User: A phenylalanine sits beside a proline in a loop of my target, a toxin from Sphingopyxis, and I have a nanobody designed against that patch.

Target, possibly one domain of the toxin: MAVRPEAEADIEDVADYTIEQWGAEQARHYVSDLRKAIEGLATNGLRHREEADVFPGLRRARSGHHLIFYLIDDERVDVLRLLHERRDAMRHLKG

Starting nanobody: QVQLQESGGGLVQAGGSLRLSCAASGNIRYDSFTGWYRQAPGKEREFVAAIVGEDLTVYADSVKGRFTISRDNAKNTVYLQMNSLKPEDTAVYYCASVFLYYWGQGTQVTVSS

Here is the predicted structure of the unmutated complex.
Amino acid sequence: MAVRPEAEADIEDVADYTIEQWGAEQARHYVSDLRKAIEGLATNGLRHREEADVFPGLRRARSGHHLIFYLIDDERVDVLRLLHERRDAMRHLKG
Amino acid sequence: QVQLQESGGGLVQAGGSLRLSCAASGNIRYDSFTGWYRQAPGKEREFVAAIVGEDLTVYADSVKGRFTISRDNAKNTVYLQMNSLKPEDTAVYYCASVFLYYWGQGTQVTVSS
């Protein structure tokens, strides 16, 4: 399991926003759920749909209102980014 | 905001080479994704290559072994080295960052027989 620096920064941004909107207790629960979802990719990561239109091997998983973008190759999960569901550019890739 | 500018396109004979550049500016902190996409007239935009960080590269099957993506962090620039070009590679090439939130204006690549 590897969480890239960009994804760690995304998680911190989510935590900061959630604290501002709903307070520290809610933010801790939300971020804990995100972290659990990320850790679960080691077990469930191949069950999520591949987003081959973006690039080969890319997958996404949902936790709450955020999407976790990652690669998985045999035994290794590489978490690339987290984006809010309303900012998922993958839905608009068709040109 | 992130701004992307492609350069390096042009006209080249089949079998030739070009190097495309994607220069990034603006608020690019922590952005390590850059992808290249291309669109030929009358076709959908398709994935070509992507780089994440310094060492993770992904290629479309149609370009593997001919194209190489690389990054120069000091210049905030991503390169696409295109070798053994074919007429089928003719397209407008776009770079994208922040998982496709930001796009450049495109650069034309034309490969003649």

How should I read the comparisons?

Reply: Every structure and outcome here is computed, with no laboratory measurement behind it. Each mutant is compared with the reference, the best design so far. Changes are always in the nanobody, numbered sequentially along the chain and not by an antibody scheme.

User: What does p.Leu100Gln do? This CDR3 leucine rests on the target's Leu93.

Reply: The modelled interface holds level, so the reference stays. Glutamine leaves Leu93 and only grazes the target's Arg87, suggesting that the leucine pairing contributes little.

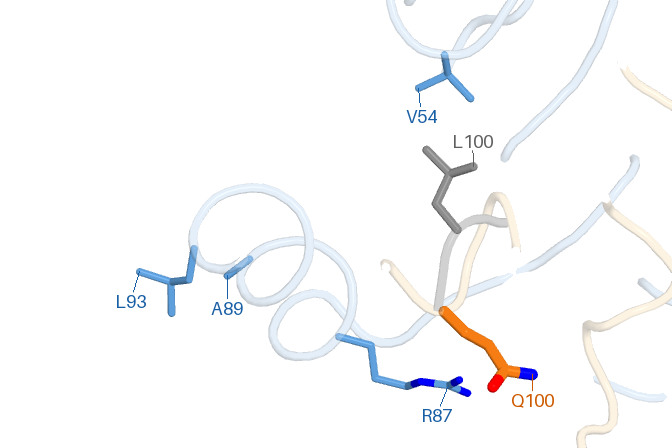
The p.Leu100Gln site, old side chain gray and new orange, with target Val54, Arg87, Ala89 and Leu93 in blue. Throughout, dashed lines are the polar contacts of just the one model drawn; the discussion ignores those that don't recur across predictions.

User: And p.Ser32Tyr + p.Phe99Trp + p.Leu100Ile? Besides Leu100, this replaces Ser32 in CDR1, hydrogen-bonded to target Glu6, and Phe99 in CDR3, which lies against target Leu58, Phe69, Arg81 and Met90.

Reply: This mutant is predicted to bind worse and is dropped. It has no reliable placement on the target. Two larger rings might crowd the interface, but no single change can be blamed.

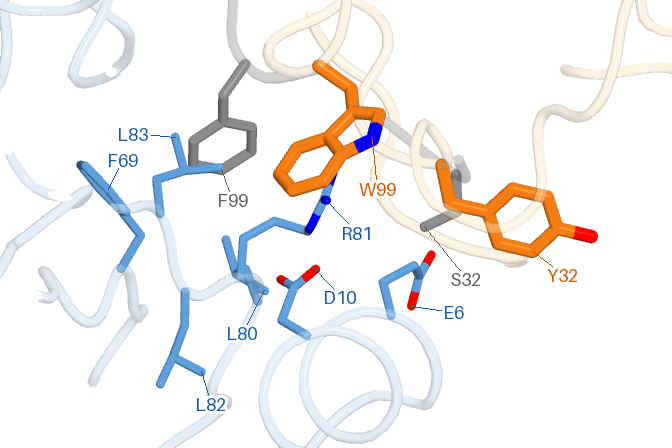
Changes p.Phe99Trp and p.Ser32Tyr overlaid on the reference pose, near target Glu6, Phe69 and Arg81.

User: What about p.Val52Ile + p.Phe99His? Val52, in CDR2, touches target Arg4, and Phe99 has those same partners.

Reply: The modelled interface deteriorates, again with an uncertain pose, and the reference stands. Polar histidine may suit the largely oily surroundings poorly, though the changes are not separated.

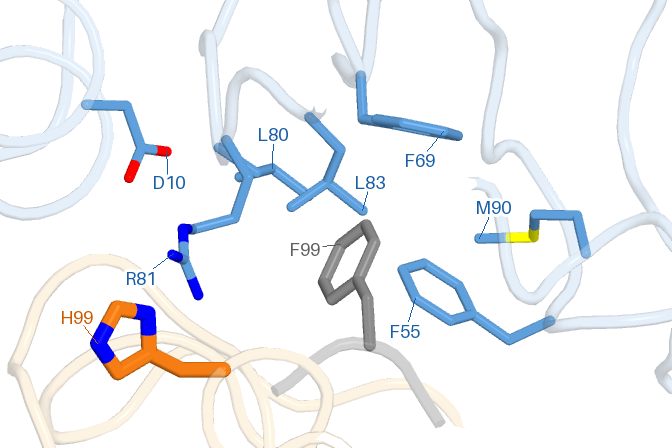
Change p.Phe99His overlaid on the reference pose, near target Phe69, Arg81 and Met90.

User: In CDR3, Val98 only brushes target Arg81. How does p.Val98Ile fare?

Reply: It is predicted to bind better and becomes the reference. The pose shifts, and Ile98 meets the target's loop phenylalanine, Phe55. Nanobody Tyr37 now packs against target Val54, while nanobody Tyr101 contacts and hydrogen-bonds to target Asp88. The extra carbon probably helps cover Phe55, although the repositioning may matter as much.

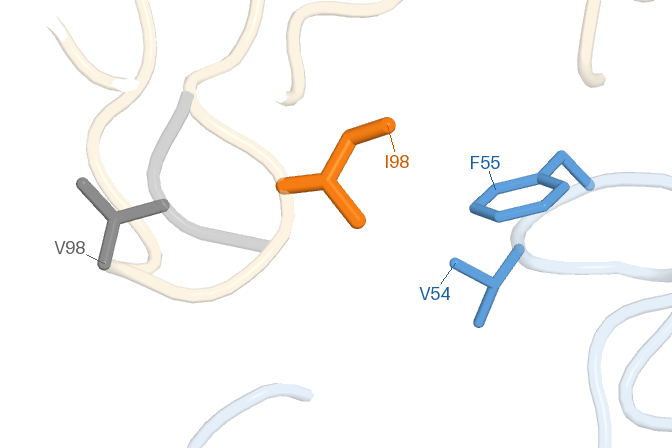
Change p.Val98Ile with the old nanobody overlaid on the new pose, beside target Val54 and Phe55.

User: What follows from p.Phe33Tyr + p.Val52Ile? In this pose, Phe33 of CDR1 contacts target Glu6, Leu80 and Arg81, and Val52 contacts target Phe55 and Leu80.

Reply: The modelled interface improves, and both changes enter the reference. Tyr33 keeps those partners, reaches target Arg4, and hydrogen-bonds to Glu6 and the Leu80 backbone. Ile52 keeps valine's partners. Nanobody Ser32 gains a backbone hydrogen bond to Glu6, while nanobody Trp103 leaves target Gly95. A hydroxyl that both donates and accepts hydrogen bonds plausibly suits this polar spot, but the pair shares the credit.

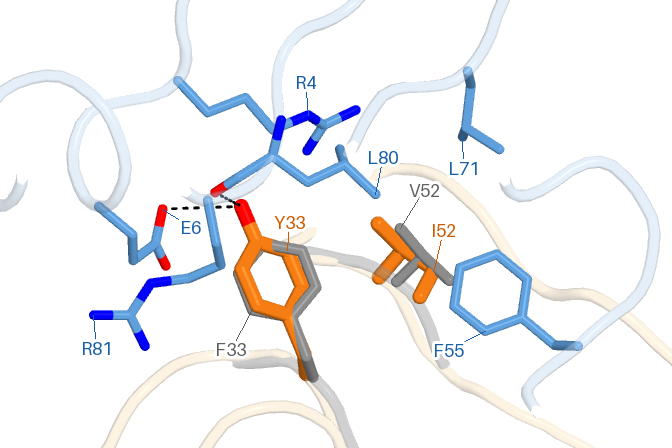
Changes p.Phe33Tyr and p.Val52Ile among target Arg4, Glu6, Phe55, Leu80 and Arg81.

User: Consider p.Tyr59Glu + p.Leu100Gln + p.Tyr101Gly. Tyr59 in CDR2 skims target Pro56, Leu100 now skims target Arg81 and Arg87, and Tyr101 leans on target Arg91.

Reply: Predicted binding is about the same, so none is kept. Glu59 has no lasting partner, Gln100 and Gly101 make only glancing contacts, and nanobody Tyr37 picks up target Leu93. These three positions seem tolerant, since even removing two rings costs nothing overall.

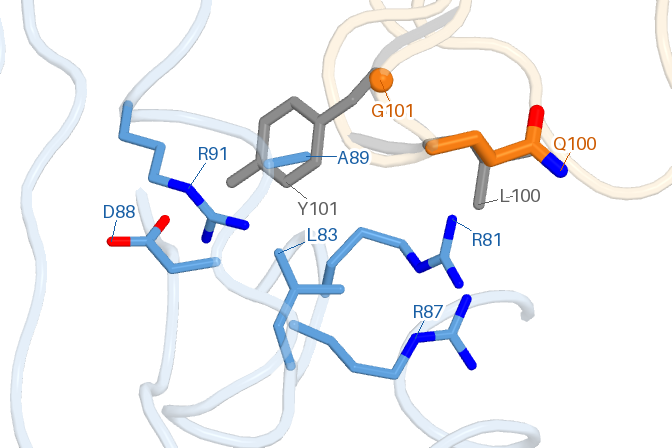
Changes p.Tyr101Gly and p.Leu100Gln near target Arg81, Arg87, Ala89 and Arg91.

User: How about p.Leu56Arg + p.Leu100Gln? Leu56 in CDR2 hardly reaches target Leu71, and Leu100 is similarly peripheral.

Reply: The modelled interface is essentially unchanged, as is the reference. Arg56 lies along Leu71 and forms salt bridges with target Asp73 and Asp78, while Gln100 grazes target Arg81. The cost of stripping water from those charges may offset their attraction.

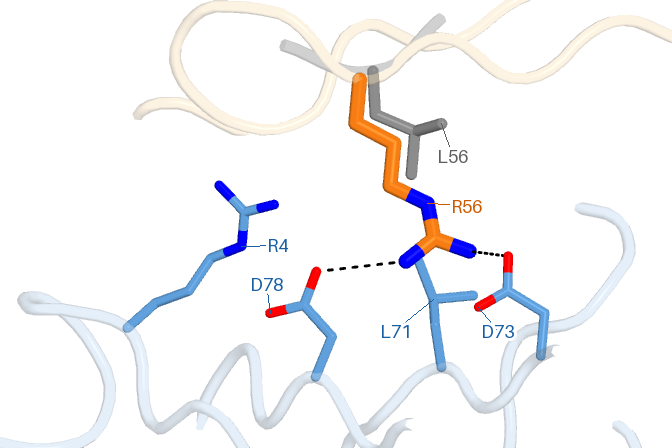
Change p.Leu56Arg beside target Leu71, Asp73 and Asp78.

User: What happens with p.Phe99Leu? The ring now sits among target Leu58, Phe69, Leu80, Arg81 and Leu83.

Reply: It is predicted to bind far worse and is discarded. Leucine no longer reaches Leu58 or Leu80. The effect spreads to CDR1, where Tyr33 loses target Arg4 and its hydrogen bond to target Glu6, and Ser32 loses its backbone bond to Glu6. Hydrophobicity alone seems insufficient: the broad ring probably fills this patch and steadies the whole pose.

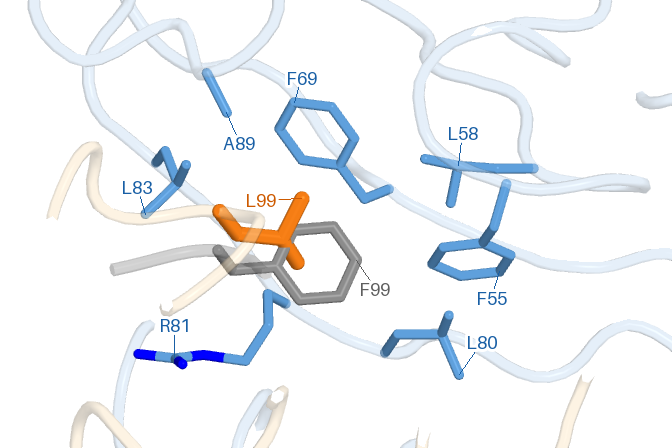
Change p.Phe99Leu among target Leu58, Phe69, Leu80, Arg81 and Leu83.

User: Take p.Ser32Asp + p.Tyr33Met + p.Asp55Asn. Ser32 and Tyr33 hydrogen-bond to target Glu6, and Asp55 in CDR2 forms a salt bridge with target Arg4.

Reply: Here the modelled interface deteriorates, so the reference stays. Asp32 brings a negative charge up to Glu6, Met33 retains only target Leu80 and Arg81, and Asn55 has no stable contact. Nanobody Leu56 does settle against target Leu71. Repulsion, lost hydrogen bonds and the lost salt bridge could each contribute.

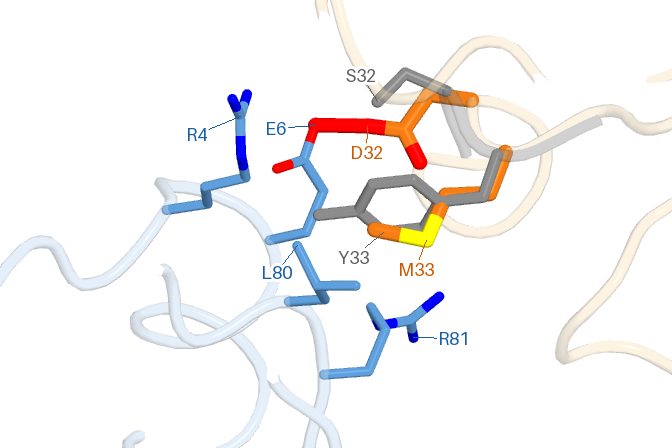
Changes p.Tyr33Met and p.Ser32Asp with target Arg4, Glu6, Leu80 and Arg81.

User: And p.Arg29Tyr + p.Tyr33Leu + p.Tyr59Trp? Arg29 in CDR1 pairs with target Asp13, Tyr33 bonds to target Glu6 and Leu80, and Tyr59 skims target Pro56.

Reply: The mutant is predicted to bind worse and is set aside. Tyr29 finds no regular partner, Leu33 contacts only target Phe55, and Trp59 remains marginal. Nanobody Ile52 trades Phe55 for target Arg4. Losing CDR1's polar links is a likely cause, though their shares are unknown.

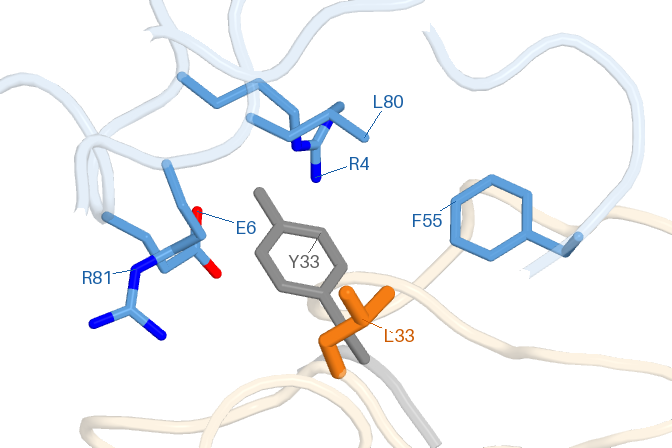
Change p.Tyr33Leu near target Arg4, Glu6, Phe55, Leu80 and Arg81.

User: What does p.Leu56Arg do alone, replacing that faint contact with target Leu71?

Reply: Predicted binding neither rises nor falls appreciably, and the reference holds. Arginine again covers Leu71 and bridges to target Asp73 and Asp78. Complementary charges in a model need not bring a net gain.

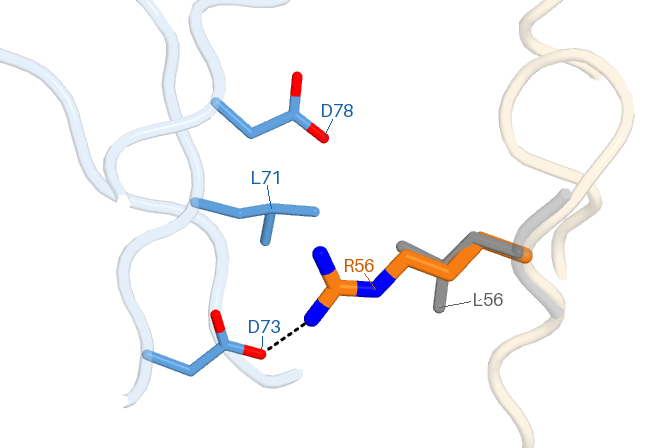
Change p.Leu56Arg facing target Leu71, Asp73 and Asp78.

User: How does p.Tyr33Phe + p.Val58Tyr + p.Phe99Leu compare? Val58 in CDR2 rests on target Phe55 and Pro56, Tyr33 bonds to target Glu6, and Phe99 occupies the patch around target Phe69.

Reply: The modelled interface deteriorates sharply, and nothing is carried forward. Phe33 touches only target Phe55 and Leu80, Tyr58 swaps target Pro56 for Leu71, and Leu99 keeps just target Phe69 and Arg81. Nanobody Ser32 also loses its bonds to Glu6. Since p.Phe99Leu alone causes a large predicted loss, the other changes cannot be judged here.

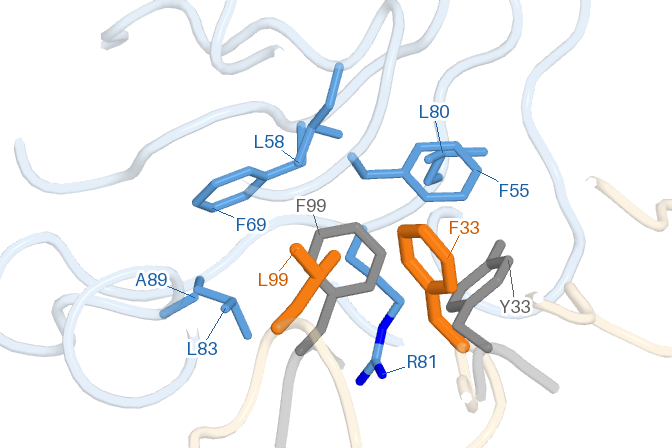
Changes p.Phe99Leu and p.Tyr33Phe near target Phe55, Phe69, Leu80 and Arg81.

User: What of p.Val58Ile, at that same contact with target Phe55 and Pro56?

Reply: It is predicted to bind about as well as the reference, which stays. Isoleucine keeps both partners, so there appears to be room for another carbon but little to gain from it.

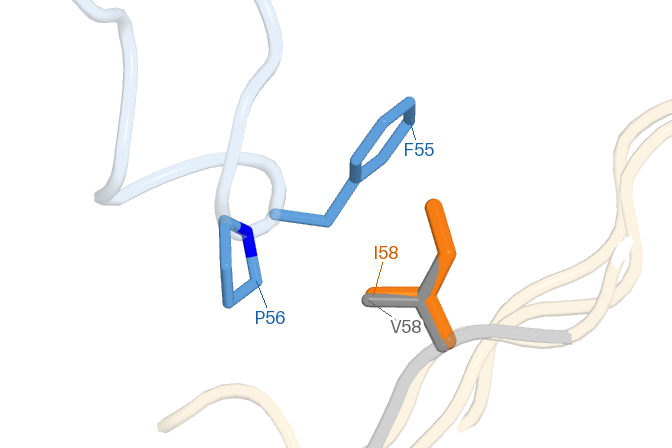
Change p.Val58Ile against target Phe55 and Pro56.

User: And p.Val58Asn, facing the same two target residues?

Reply: That mutant is predicted to bind much worse and is dropped. Asparagine still touches Phe55 but exchanges packing against Pro56 for a hydrogen bond to its backbone. Nanobody Ser32 loses its backbone bond to target Glu6, and nanobody Tyr33 leaves target Arg4. One hydrogen bond probably cannot repay placing an amide against these nonpolar rings.

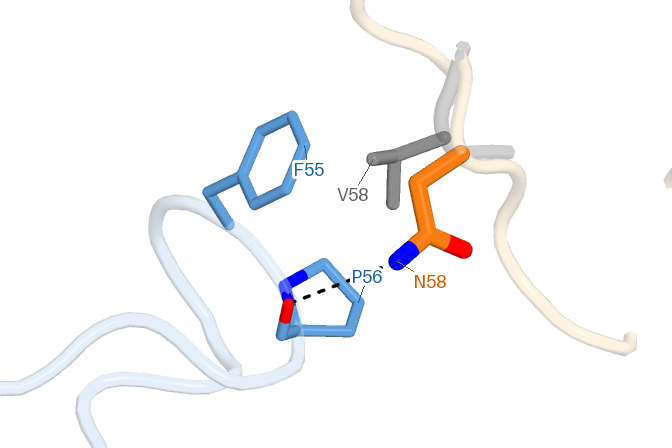
Change p.Val58Asn against target Phe55 and Pro56.

User: What about p.Asp31Met + p.Tyr33Phe + p.Gly53Ser? Asp31 in CDR1 forms a salt bridge with target Arg81, Tyr33 bonds to target Glu6 and Leu80, and Gly53 in CDR2 grazes target Arg4.

Reply: The modelled interface deteriorates, leaving the reference in place. Met31 has no persistent contact, Phe33 packs without the hydroxyl's bonds, and nanobody Ser32 loses its backbone bond to Glu6. Ser53 gains a hydrogen bond to Arg4, which apparently cannot offset the combined losses.

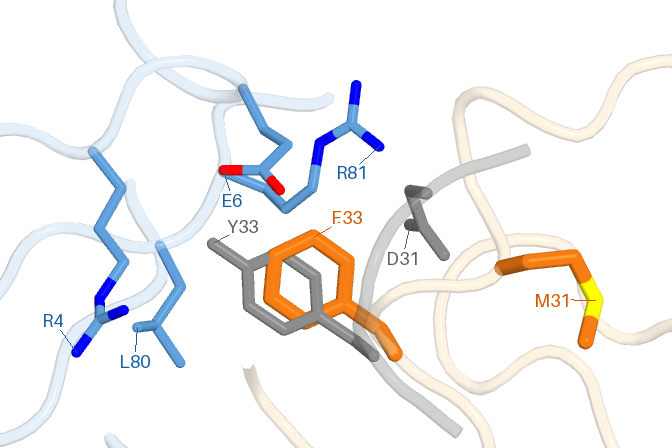
Changes p.Tyr33Phe and p.Asp31Met with target Arg4, Glu6, Leu80 and Arg81.

User: Ile52 lies against target Phe55 and Leu80. What does p.Ile52Tyr do?

Reply: It is predicted to bind far worse and is not kept. Tyrosine retains Phe55 but contacts target Leu71 in place of Leu80, and nanobody Tyr33 loses target Arg4 and its hydrogen bond to Glu6. Despite new contacts elsewhere, the ring seems too bulky for this space and probably unsettles Tyr33.

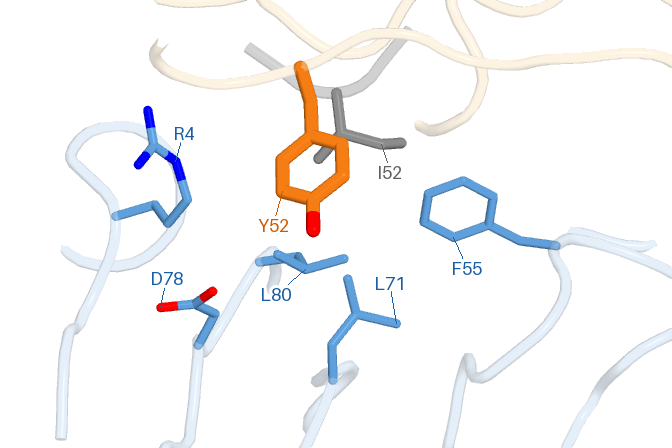
Change p.Ile52Tyr near target Arg4, Phe55, Leu71 and Leu80.

User: How does p.Leu56Arg + p.Val58Ile + p.Tyr101Asp fare? The old side chains graze target Leu71, rest on target Phe55 and Pro56, and lean on target Arg91, respectively.

Reply: The modelled interface improves, making this the reference. Arg56 packs against Leu71 and bridges to target Asp73 and Asp78, and Ile58 keeps both partners. Asp101 contacts and hydrogen-bonds to target His92. The first two changes are each neutral alone, which hints at Asp101, but it is never tested singly and the gain may need the combination.

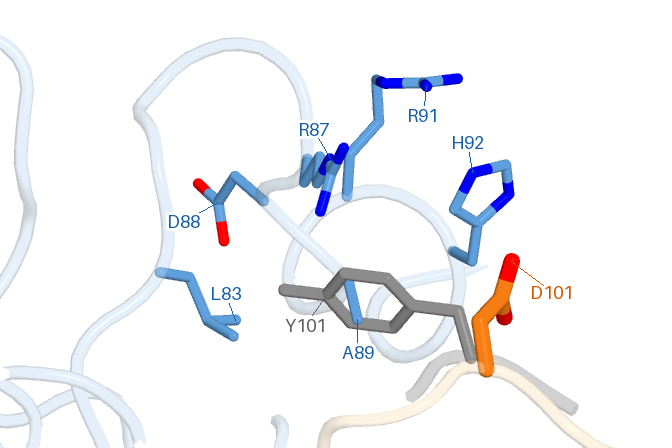
Change p.Tyr101Asp near target Arg87, Ala89, Arg91 and His92.

User: Ala50 in CDR2 scarcely touches target Phe55. What happens with p.Ala50Tyr?

Reply: This mutant is predicted to bind worse, so alanine stays. Tyr50 and nanobody Phe99 both come to lie against Phe55, and nanobody Ile52 adds target Arg4. These added contacts do not explain the loss, though crowding is possible.

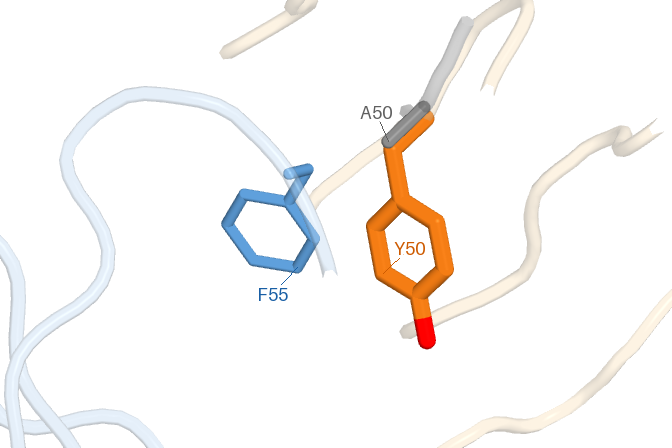
Change p.Ala50Tyr beside target Phe55.

User: Which design is best overall, and what does this target want?

Reply: The best carries p.Phe33Tyr + p.Val52Ile + p.Leu56Arg + p.Val58Ile + p.Val98Ile + p.Tyr101Asp. It is predicted to bind far better than the start, with moderate confidence in the modelled interface.

Its sequence: QVQLQESGGGLVQAGGSLRLSCAASGNIRYDSYTGWYRQAPGKEREFVAAIIGEDRTIYADSVKGRFTISRDNAKNTVYLQMNSLKPEDTAVYYCASIFLDYWGQGTQVTVSS

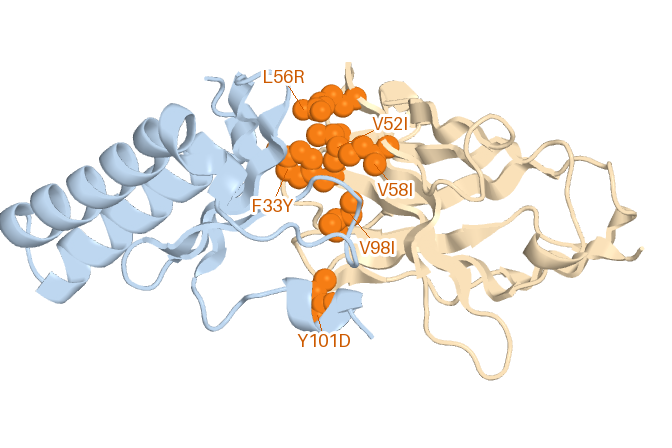
The whole final complex, target pale blue and nanobody pale orange, with side chains that differ from the start as orange spheres.

The predictions favor surrounding target Phe55 with the nanobody's framework Phe47 and branched, nonpolar side chains: isoleucine at 52 and 98, and valine or isoleucine at 58. Nanobody position 99 does best with phenylalanine, which spans target Leu58, Phe69, Leu80, Arg81 and Leu83.

Beside this core, they favor nanobody Ser32 and Tyr33, hydrogen-bonded to target Glu6. Nanobody Arg29, Asp31 and Asp55 complement target Asp13, Arg81 and Arg4, though their individual worth is untested. Nanobody Arg56 and Asp101 are favored only in combination with Ile58, and positions 59 and 100 appear forgiving.

In the nanobody, the predictions argue against leucine at 99, asparagine at 58, tyrosine at 50 or 52 and, less certainly, removing the Tyr33 hydroxyl or placing an acid next to target Glu6.